Designing a minibinder against a putative NAD(P)H nitroreductase

The target is a putative NAD(P)H nitroreductase from Paenibacillaceae. Its binding site is built mostly from helices and loops, and combines a hydrophobic patch with charged side chains.

Target sequence: MNIQELIKDRRTIRKFNTQPLSQETILELMNIAVWAPNHKLREPWRFICATEMESKAKLADHIVGSLSELKRYKLMPSKIKQMYKDKIQQIPAVLFVVVKEEKSKVKRDEDFAAACALIQNLQLCAWEQGIGMVWSIDETLCGSAPFCSSLGIRSDERIAGMLYLGYFDQKPAPGSRICADKKMTWL

The binder has 68 residues and meets the site with two helices and nearby loops.

Starting sequence: SLTEKEKEEIADIFVDVAREVKKYLKMTDKDKDAFVDLLLDFLDLIGVLDTPEQEQKMRNRLFDTLNQ

In silico complex, binder last:
């Protein structure tokens, strides 16, 4: 598959099969993804990844615990919270892309954009190997100081993505895009 | 894997949760968007939503609940 076909073929995958995703494979993909362009070669990113069952169980507890502190989520039935924890543990790998948050707005915007470029590189090289991904930026959870602290994420850092990765059996239906000419203004 | 009946029952639970939250919390439109997005992420992760059409239908249902 050439690069154009790969870009068009990639879809968000939310349902993973049971094939394990090794830490070695994840590191191989990440060592490709870090070739994203980034201003002044700041390489402003770091990664936190859960693959082992115990780590995912702790992560699931942190996620549901942090959400349950919020008034609008306190009414969620315990059965639903447990189903959510169980599903998090079934995700082959959960990867957080964390970005240093510079005091300069320009540097923050540059560094966040660089992390997004890294995540797109990751999606494409993972797809080429039959690995699907979800890219979540849930501000309610990922902007929570208690949740971030539970993962060792500092107050001067930001989550650019909470990523679910795994092998899959079924592709979603093909997507579509509005042609770029309809959104183009020539000067 | 969830049966269609179980999916409907869980979806009804989420509508009931939204209805209860509405009684006790004032939410801006931005707060409602964030809340609905999170509820849909829960439903998707636990296997209730399989297609974009199902997601859009559920989104509309949750927003209708929060606005009435």
């Amino acid at each position: 598959m050439n690069i154009q076909e790969l870009i068009k073929d990639r879809r968000t995958i939310r349902k993973f099969n049971t094939q394990p995703l090794s830490q070695e494979t994840i590191l191989e993909l990440m060592n490709i993804a870090v070739w994203a362009p980034n201003h002044k070669l700041r390489e402003p990113w770091r990664f936190i990844c859960a693959t082992e069952m115990e780590s995912k169980a702790k992560l699931a507890d942190h996620i549901v615990g942090s959400l349950s502190e919020l008034k609008r989520y306190k009414l969620m039935p315990s059965k639903i919270k447990q189903m959510y924890k169980d599903k998090i543990q079934q995700i082959p790998a959960v990867l957080f892309v964390v970005v240093k948050e510079e005091k300069s707005k320009v540097k923050r915007d540059e560094d966040f954009a660089a992390a997004c470029a890294l995540i797109q590189n990751l999606q494409l090289c993972a797809w080429e190997q039959g690995i699907g991904m979800v890219w979540s930026i849930d501000e309610t959870l990922c902007g929570s100081a208690p949740f971030c602290s539970s993962l060792g994420i500092r107050s001067d850092e930001r989550i650019a993505g909470m990523l679910y990765l795994g092998y899959f059996d079924q592709k979603p239906a093909p997507g579509s895009r509005i042609c770029a000419d309809k959104k183009m203004t020539w000067l | 894997s969830l049966t269609e009946k179980e999916k409907e029952e869980i979806a009804d639970i989420f509508v009931d949760v939204a209805r209860e939250v509405k009684k006790y919390l004032k939410m801006t439109d931005k707060d409602k968007d964030a809340f609905v997005d999170l509820l849909l992420d829960f439903l998707d992760l636990i296997g209730v939503l399989d297609t974009p059409e199902q997601e859009q239908k559920m989104r509309n249902r949750l927003f209708d609940t929060l606005n009435q």

The binder's first helix lies along target Leu75, Met76, Pro77, Ile80 and Met83 and reaches target Arg72. Its second helix covers target Leu67, Tyr73, Tyr84 and Lys87, while binder Asp44 and Asp50 form salt bridges with target Arg14 and Lys15, respectively. All structures and outcomes here are computed, and none has been confirmed by experiment. Every mutation is in the binder, and each mutant is compared with the parent sequence, meaning the best design up to that point.

Val21Ile/Phe35Leu is predicted to bind worse than the starting sequence. Binder Val21, in the first helix, touches target Arg72, and binder Phe35, in the second, rests against target Arg72 and Tyr73. The mutant cannot be placed reliably. A flat ring may suit arginine and tyrosine better than leucine does, but the two mutations cannot be separated.

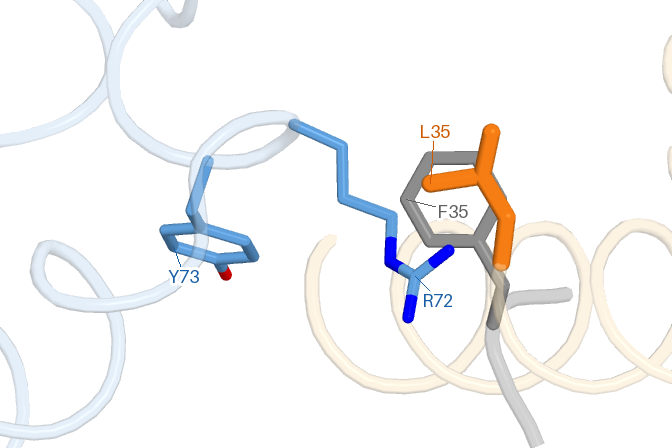
Phe35Leu beside target Arg72 and Tyr73, with the old side chain gray, the new one orange and target residues blue. Each close-up shows one of several predicted models, with close polar atoms joined by dashes; the text follows the consensus of the predictions, so the two can differ.

Phe14Trp/Glu20Leu/Ile46Trp comes out far behind in the prediction. In the parent, binder Phe14 meets target Met76 and Ile80, Glu20 meets target Leu75, and Ile46 meets target Met83, Tyr84 and Lys87. Two tryptophans may overcrowd this surface, although there is no dependable model of the mutant complex to show it.

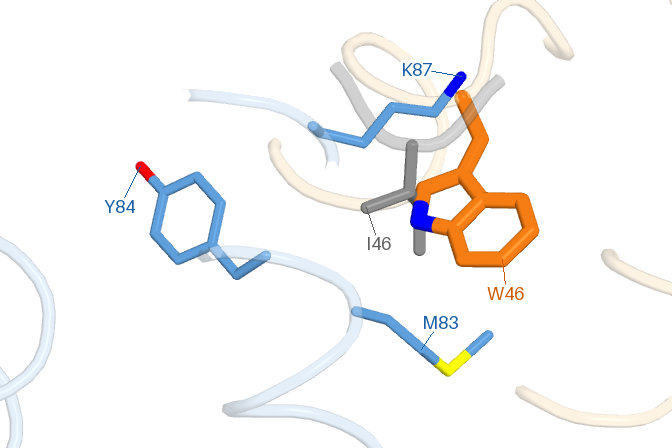
Ile46Trp beside target Met83, Tyr84 and Lys87.

Asp50Glu is predicted to be harmless but no better, so the parent stays. This loop residue keeps its salt bridge with target Lys15, and the longer glutamate also lies against that lysine, without apparent benefit.

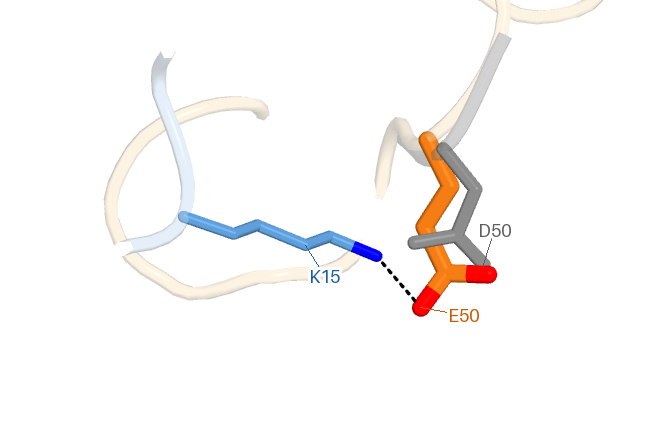
Asp50Glu with target Lys15.

Phe42Met is predicted to bind far more tightly and becomes the parent sequence. In the second helix, the phenylalanine touches target Leu67 and Tyr84, whereas methionine touches target Met76 and Tyr84. Nearby, binder Leu38 gains contact with target Asp138 and binder Leu45 with target Ile91, while binder Ile46 loses target Lys87. A flexible, unbranched side chain probably fits this hydrophobic space better than a rigid ring, letting the helix settle.

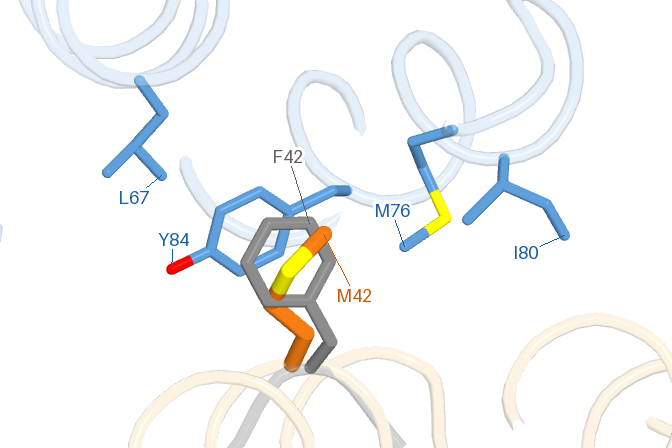
Phe42Met among target Leu67, Met76, Ile80 and Tyr84.

Ala34Val/Leu38Lys comes out ahead in the prediction, and both second-helix mutations are carried forward. Valine rests on target Glu139, which alanine only grazes. Lysine keeps leucine's contacts with target Leu67, Tyr73 and Asp138 and loses Thr140, while adding a salt bridge to target Asp138 and a hydrogen bond to target Tyr84. Its hydrocarbon stem can stand in for leucine while its charged tip finds polar partners. This plausibly explains the gain, though valine may contribute.

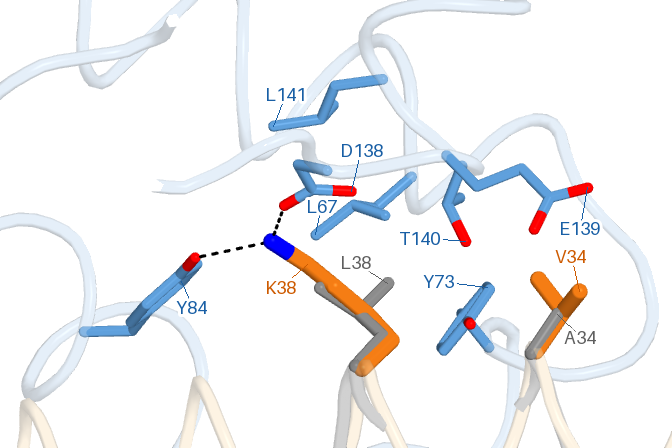
Ala34Val/Leu38Lys with target residues including Leu67, Tyr73, Tyr84, Asp138 and Glu139.

Lys30Arg/Phe35Ser/Asp44Pro is predicted to be very harmful, and its position on the target is uncertain. In the parent, binder Lys30 pairs with target Glu139 and binder Asp44 with target Arg14. Arginine preserves the first charge, but serine removes the ring beside target Arg72 and Tyr73, and proline both removes an acid and tends to disrupt helices. Either could account for the loss.

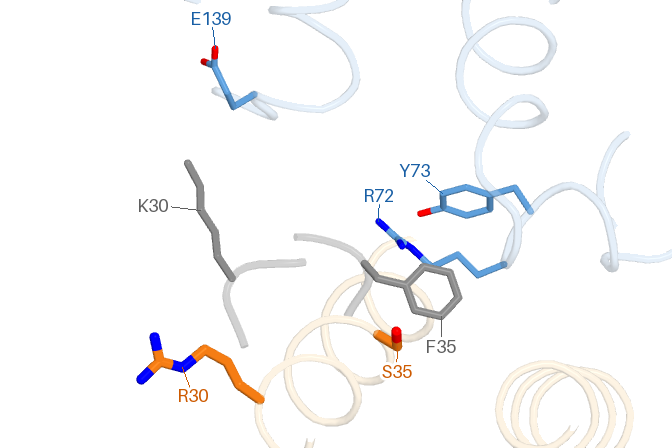
Lys30Arg and Phe35Ser with target Arg72, Tyr73 and Glu139.

Leu45Ile leaves the prediction about level and is not kept. Both side chains reach target Tyr84 and Lys87 from the second helix, but isoleucine exchanges target Ile88 and Ile91 for Tyr164. The trade appears to be even.

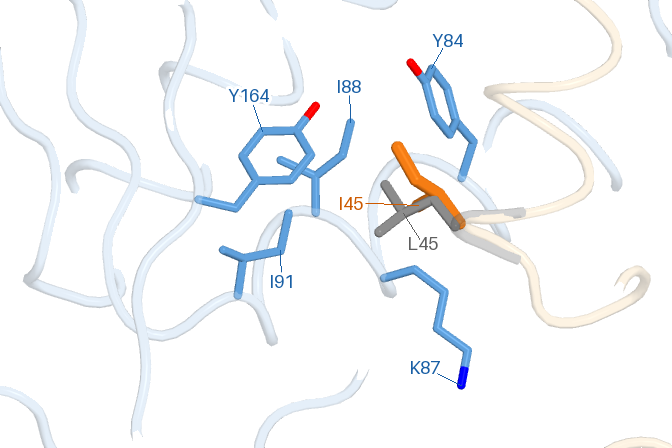
Leu45Ile among target Tyr84, Lys87, Ile88, Ile91 and Tyr164.

Tyr24Arg/Phe35Lys/Asp50Glu is predicted to bind far more weakly. Binder position 24 has no consistent partner before or after. Lysine at 35 loses the ring's contacts with target Arg72 and Tyr73, and glutamate at 50 only brushes target Lys15. Binder Val17, Leu25 and Lys30 also lose their respective links to target Leu75, Lys71 and Glu139. Since Asp50Glu alone is neutral in an earlier parent, suspicion falls mainly on replacing the ring with a positive charge near an arginine.

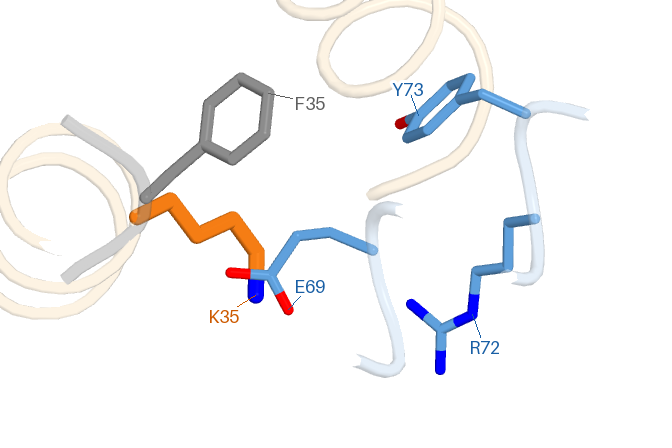
Phe35Lys near target Glu69, Arg72 and Tyr73.

Ile10Met comes out behind in the prediction. Either side chain touches target Ile80 and Met83 from the first helix, so the contacts do not explain the difference.

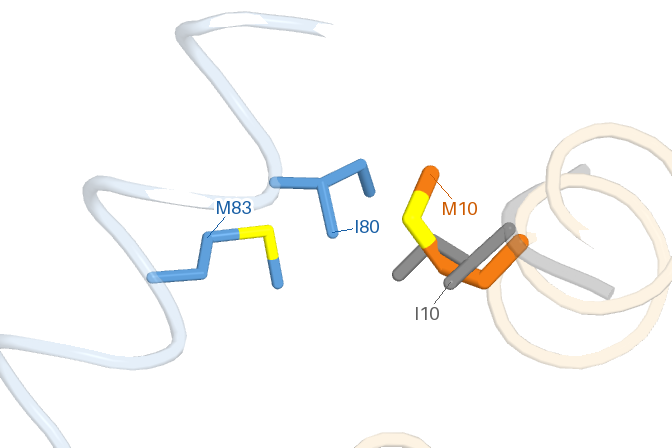
Ile10Met with target Ile80 and Met83.

For Val21Phe/Phe35Leu, predicted binding is much worse. The new ring at 21 keeps target Arg72 and adds target Leu75, but leucine at 35 makes no lasting contact. Binder Val17, Leu25 and Val34 separate from target Leu75, Lys71 and Glu139, although binder Asp44 lies closer against target Arg14. An aromatic group at 21 apparently cannot make up for the one removed from 35, and may itself crowd the interface.

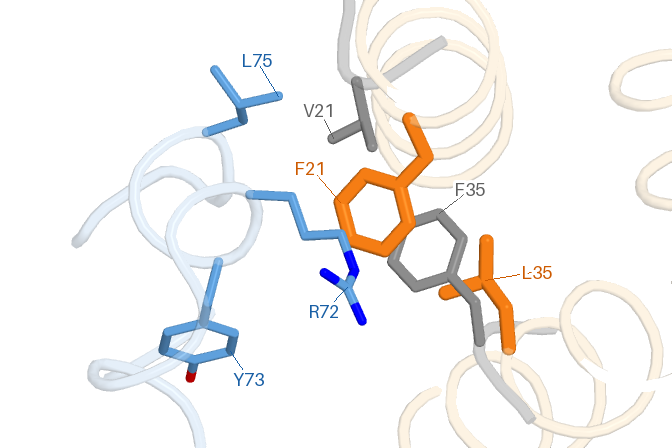
Val21Phe/Phe35Leu around target Arg72, Tyr73 and Leu75.

Val17Ala/Leu25Tyr is predicted to be harmful. In the first helix, valine spans target Leu75 and Met76, whereas alanine reaches only Met76. In the following loop, leucine touches target Lys71 and Arg72, whereas tyrosine keeps only Lys71. Each mutation reduces contact with the same target loop, so either may be responsible.

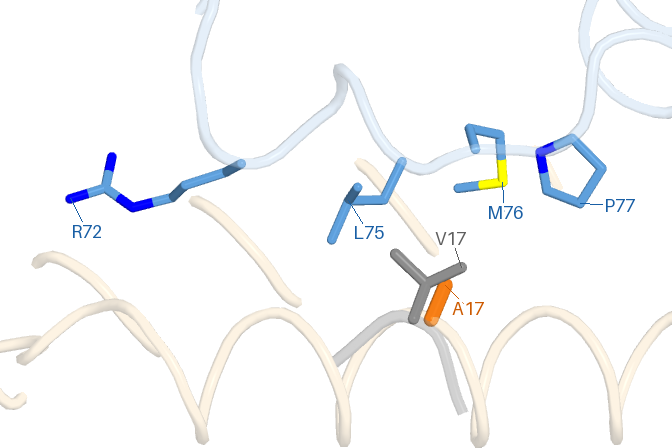
Val17Ala with target Arg72, Leu75, Met76 and Pro77.

Thr3Ser makes little difference to the prediction, and the parent stays. Neither side chain engages the target consistently from this loop. Binder Val34 loses contact with target Glu139, suggesting that this contact matters little.

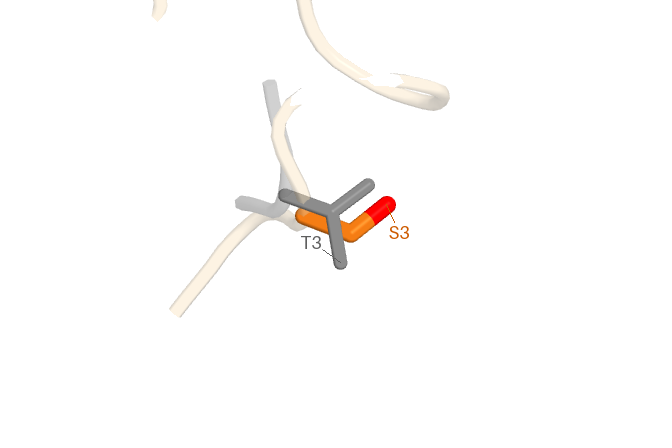
Thr3Ser, with no target residue close enough to be drawn.

Ile10Val is predicted to bind about as well as the parent and is not adopted. The smaller valine still reaches target Ile80 and Met83. Valine and isoleucine both branch next to the backbone and methionine does not, so this position may prefer a compact, branched shape.

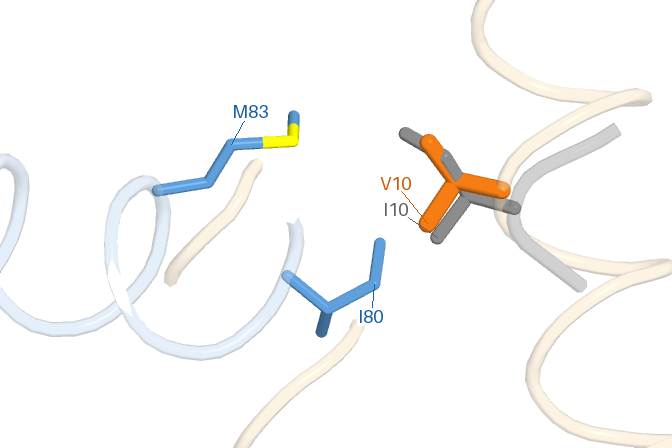
Ile10Val with target Ile80 and Met83.

Val21Ala/Leu25Glu/Asp44Ile is predicted to bind better and becomes the parent sequence. Alanine at 21 still touches target Arg72. Glutamate at 25 gives up leucine's contact with target Lys71 but stays against target Arg72, adding a salt bridge to its side chain and a hydrogen bond to its backbone. Isoleucine at 44 replaces the salt bridge to target Arg14 with nonpolar contact, which an arginine's hydrocarbon stem can offer. Binder Tyr24 also gains target Lys74. No single mutation can be given the credit.

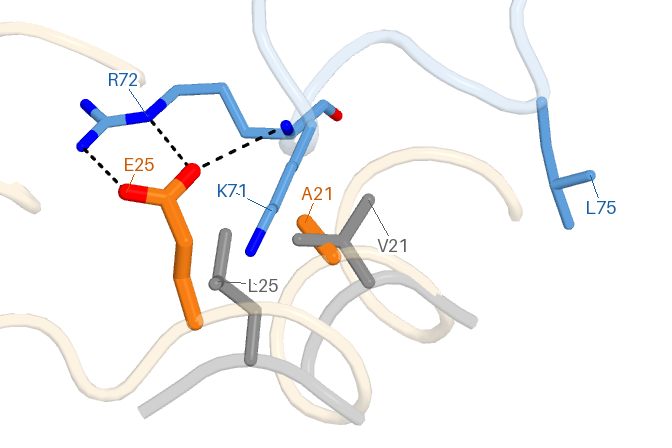
Val21Ala and Leu25Glu beside target Lys71, Arg72 and Leu75.

With Val34Tyr, the binder comes out behind in the prediction. Tyrosine only grazes target Glu139, where valine sits snugly. Binder Ile13 loses target Ile80, and binder Glu25 loses its hydrogen bond to the backbone of target Arg72. The large ring may shift the binder as a whole, at a cost that outweighs moving binder Asp41 away from the like charge of target Asp138.

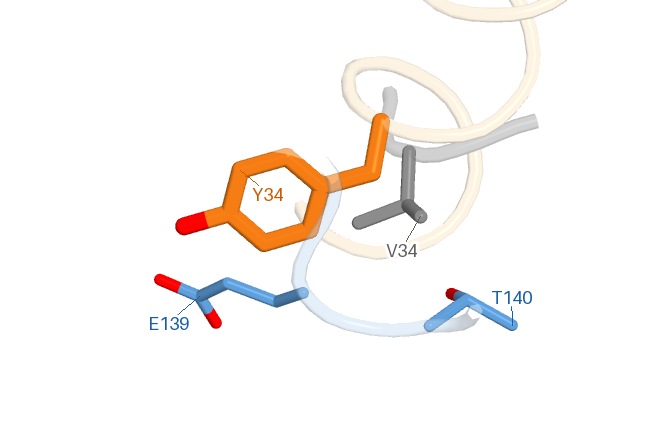
Val34Tyr near target Glu139 and Thr140.

Glu20Asp/Glu25Gln comes out about even in the prediction and is not kept. Aspartate at 20 maintains the contact with target Leu75. Glutamine at 25 loses both the salt bridge and the hydrogen bond, scarcely reaching target Arg72, and binder Tyr24 loses target Lys74. The contacts do not explain why this costs so little, which cautions against assigning the earlier gain to that salt bridge.

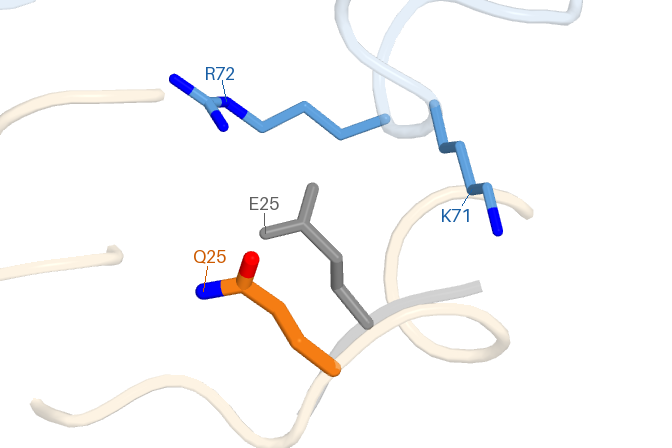
Glu25Gln beside target Lys71 and Arg72.

The best design overall is Val21Ala/Leu25Glu/Ala34Val/Leu38Lys/Phe42Met/Asp44Ile. It is predicted to bind far better than the starting sequence, and its interface is modelled with confidence.

Final sequence: SLTEKEKEEIADIFVDVAREAKKYEKMTDKDKDVFVDKLLDMLILIGVLDTPEQEQKMRNRLFDTLNQ

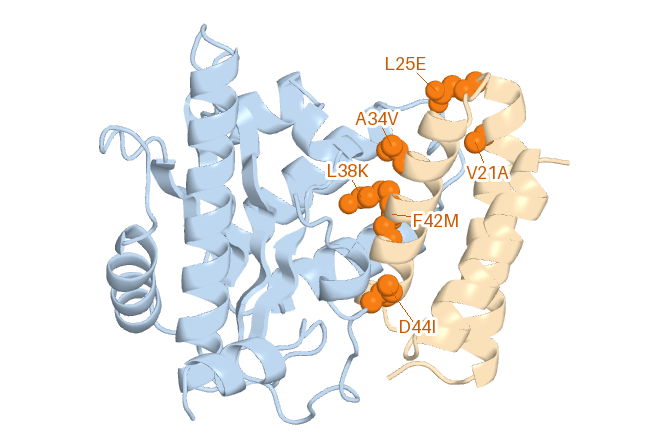
The whole final complex, with the target pale blue, the binder pale orange and side chains that differ from the start as orange spheres.

Against this target, the predictions favor a well-fitted hydrophobic face with a few complementary charges. The clearest preference is for flexible methionine over phenylalanine at binder position 42, among target Leu67, Met76 and Tyr84. Lysine at 38, reaching target Asp138 and Tyr84, is favored together with valine at 34. Phenylalanine at 35 appears worth keeping against target Arg72 and Tyr73: every mutant lacking it falls behind, though each also carries other mutations.

Elsewhere, the predictions favor modest aliphatic side chains: isoleucine or valine at 10 for target Ile80 and Met83, leucine or isoleucine at 45 for target Tyr84 and Lys87, and probably valine at 17 for target Leu75 and Met76. Either acid at 50 pairs with target Lys15. Binder Ala21, Glu25 and Ile44 are favored as a set, though the charge at 25 seems dispensable. The predictions argue against methionine at 10 and tyrosine at 34 and, less certainly because they appear only in combinations, against tryptophan at 14 or 46, larger residues at 21 and proline in the second helix.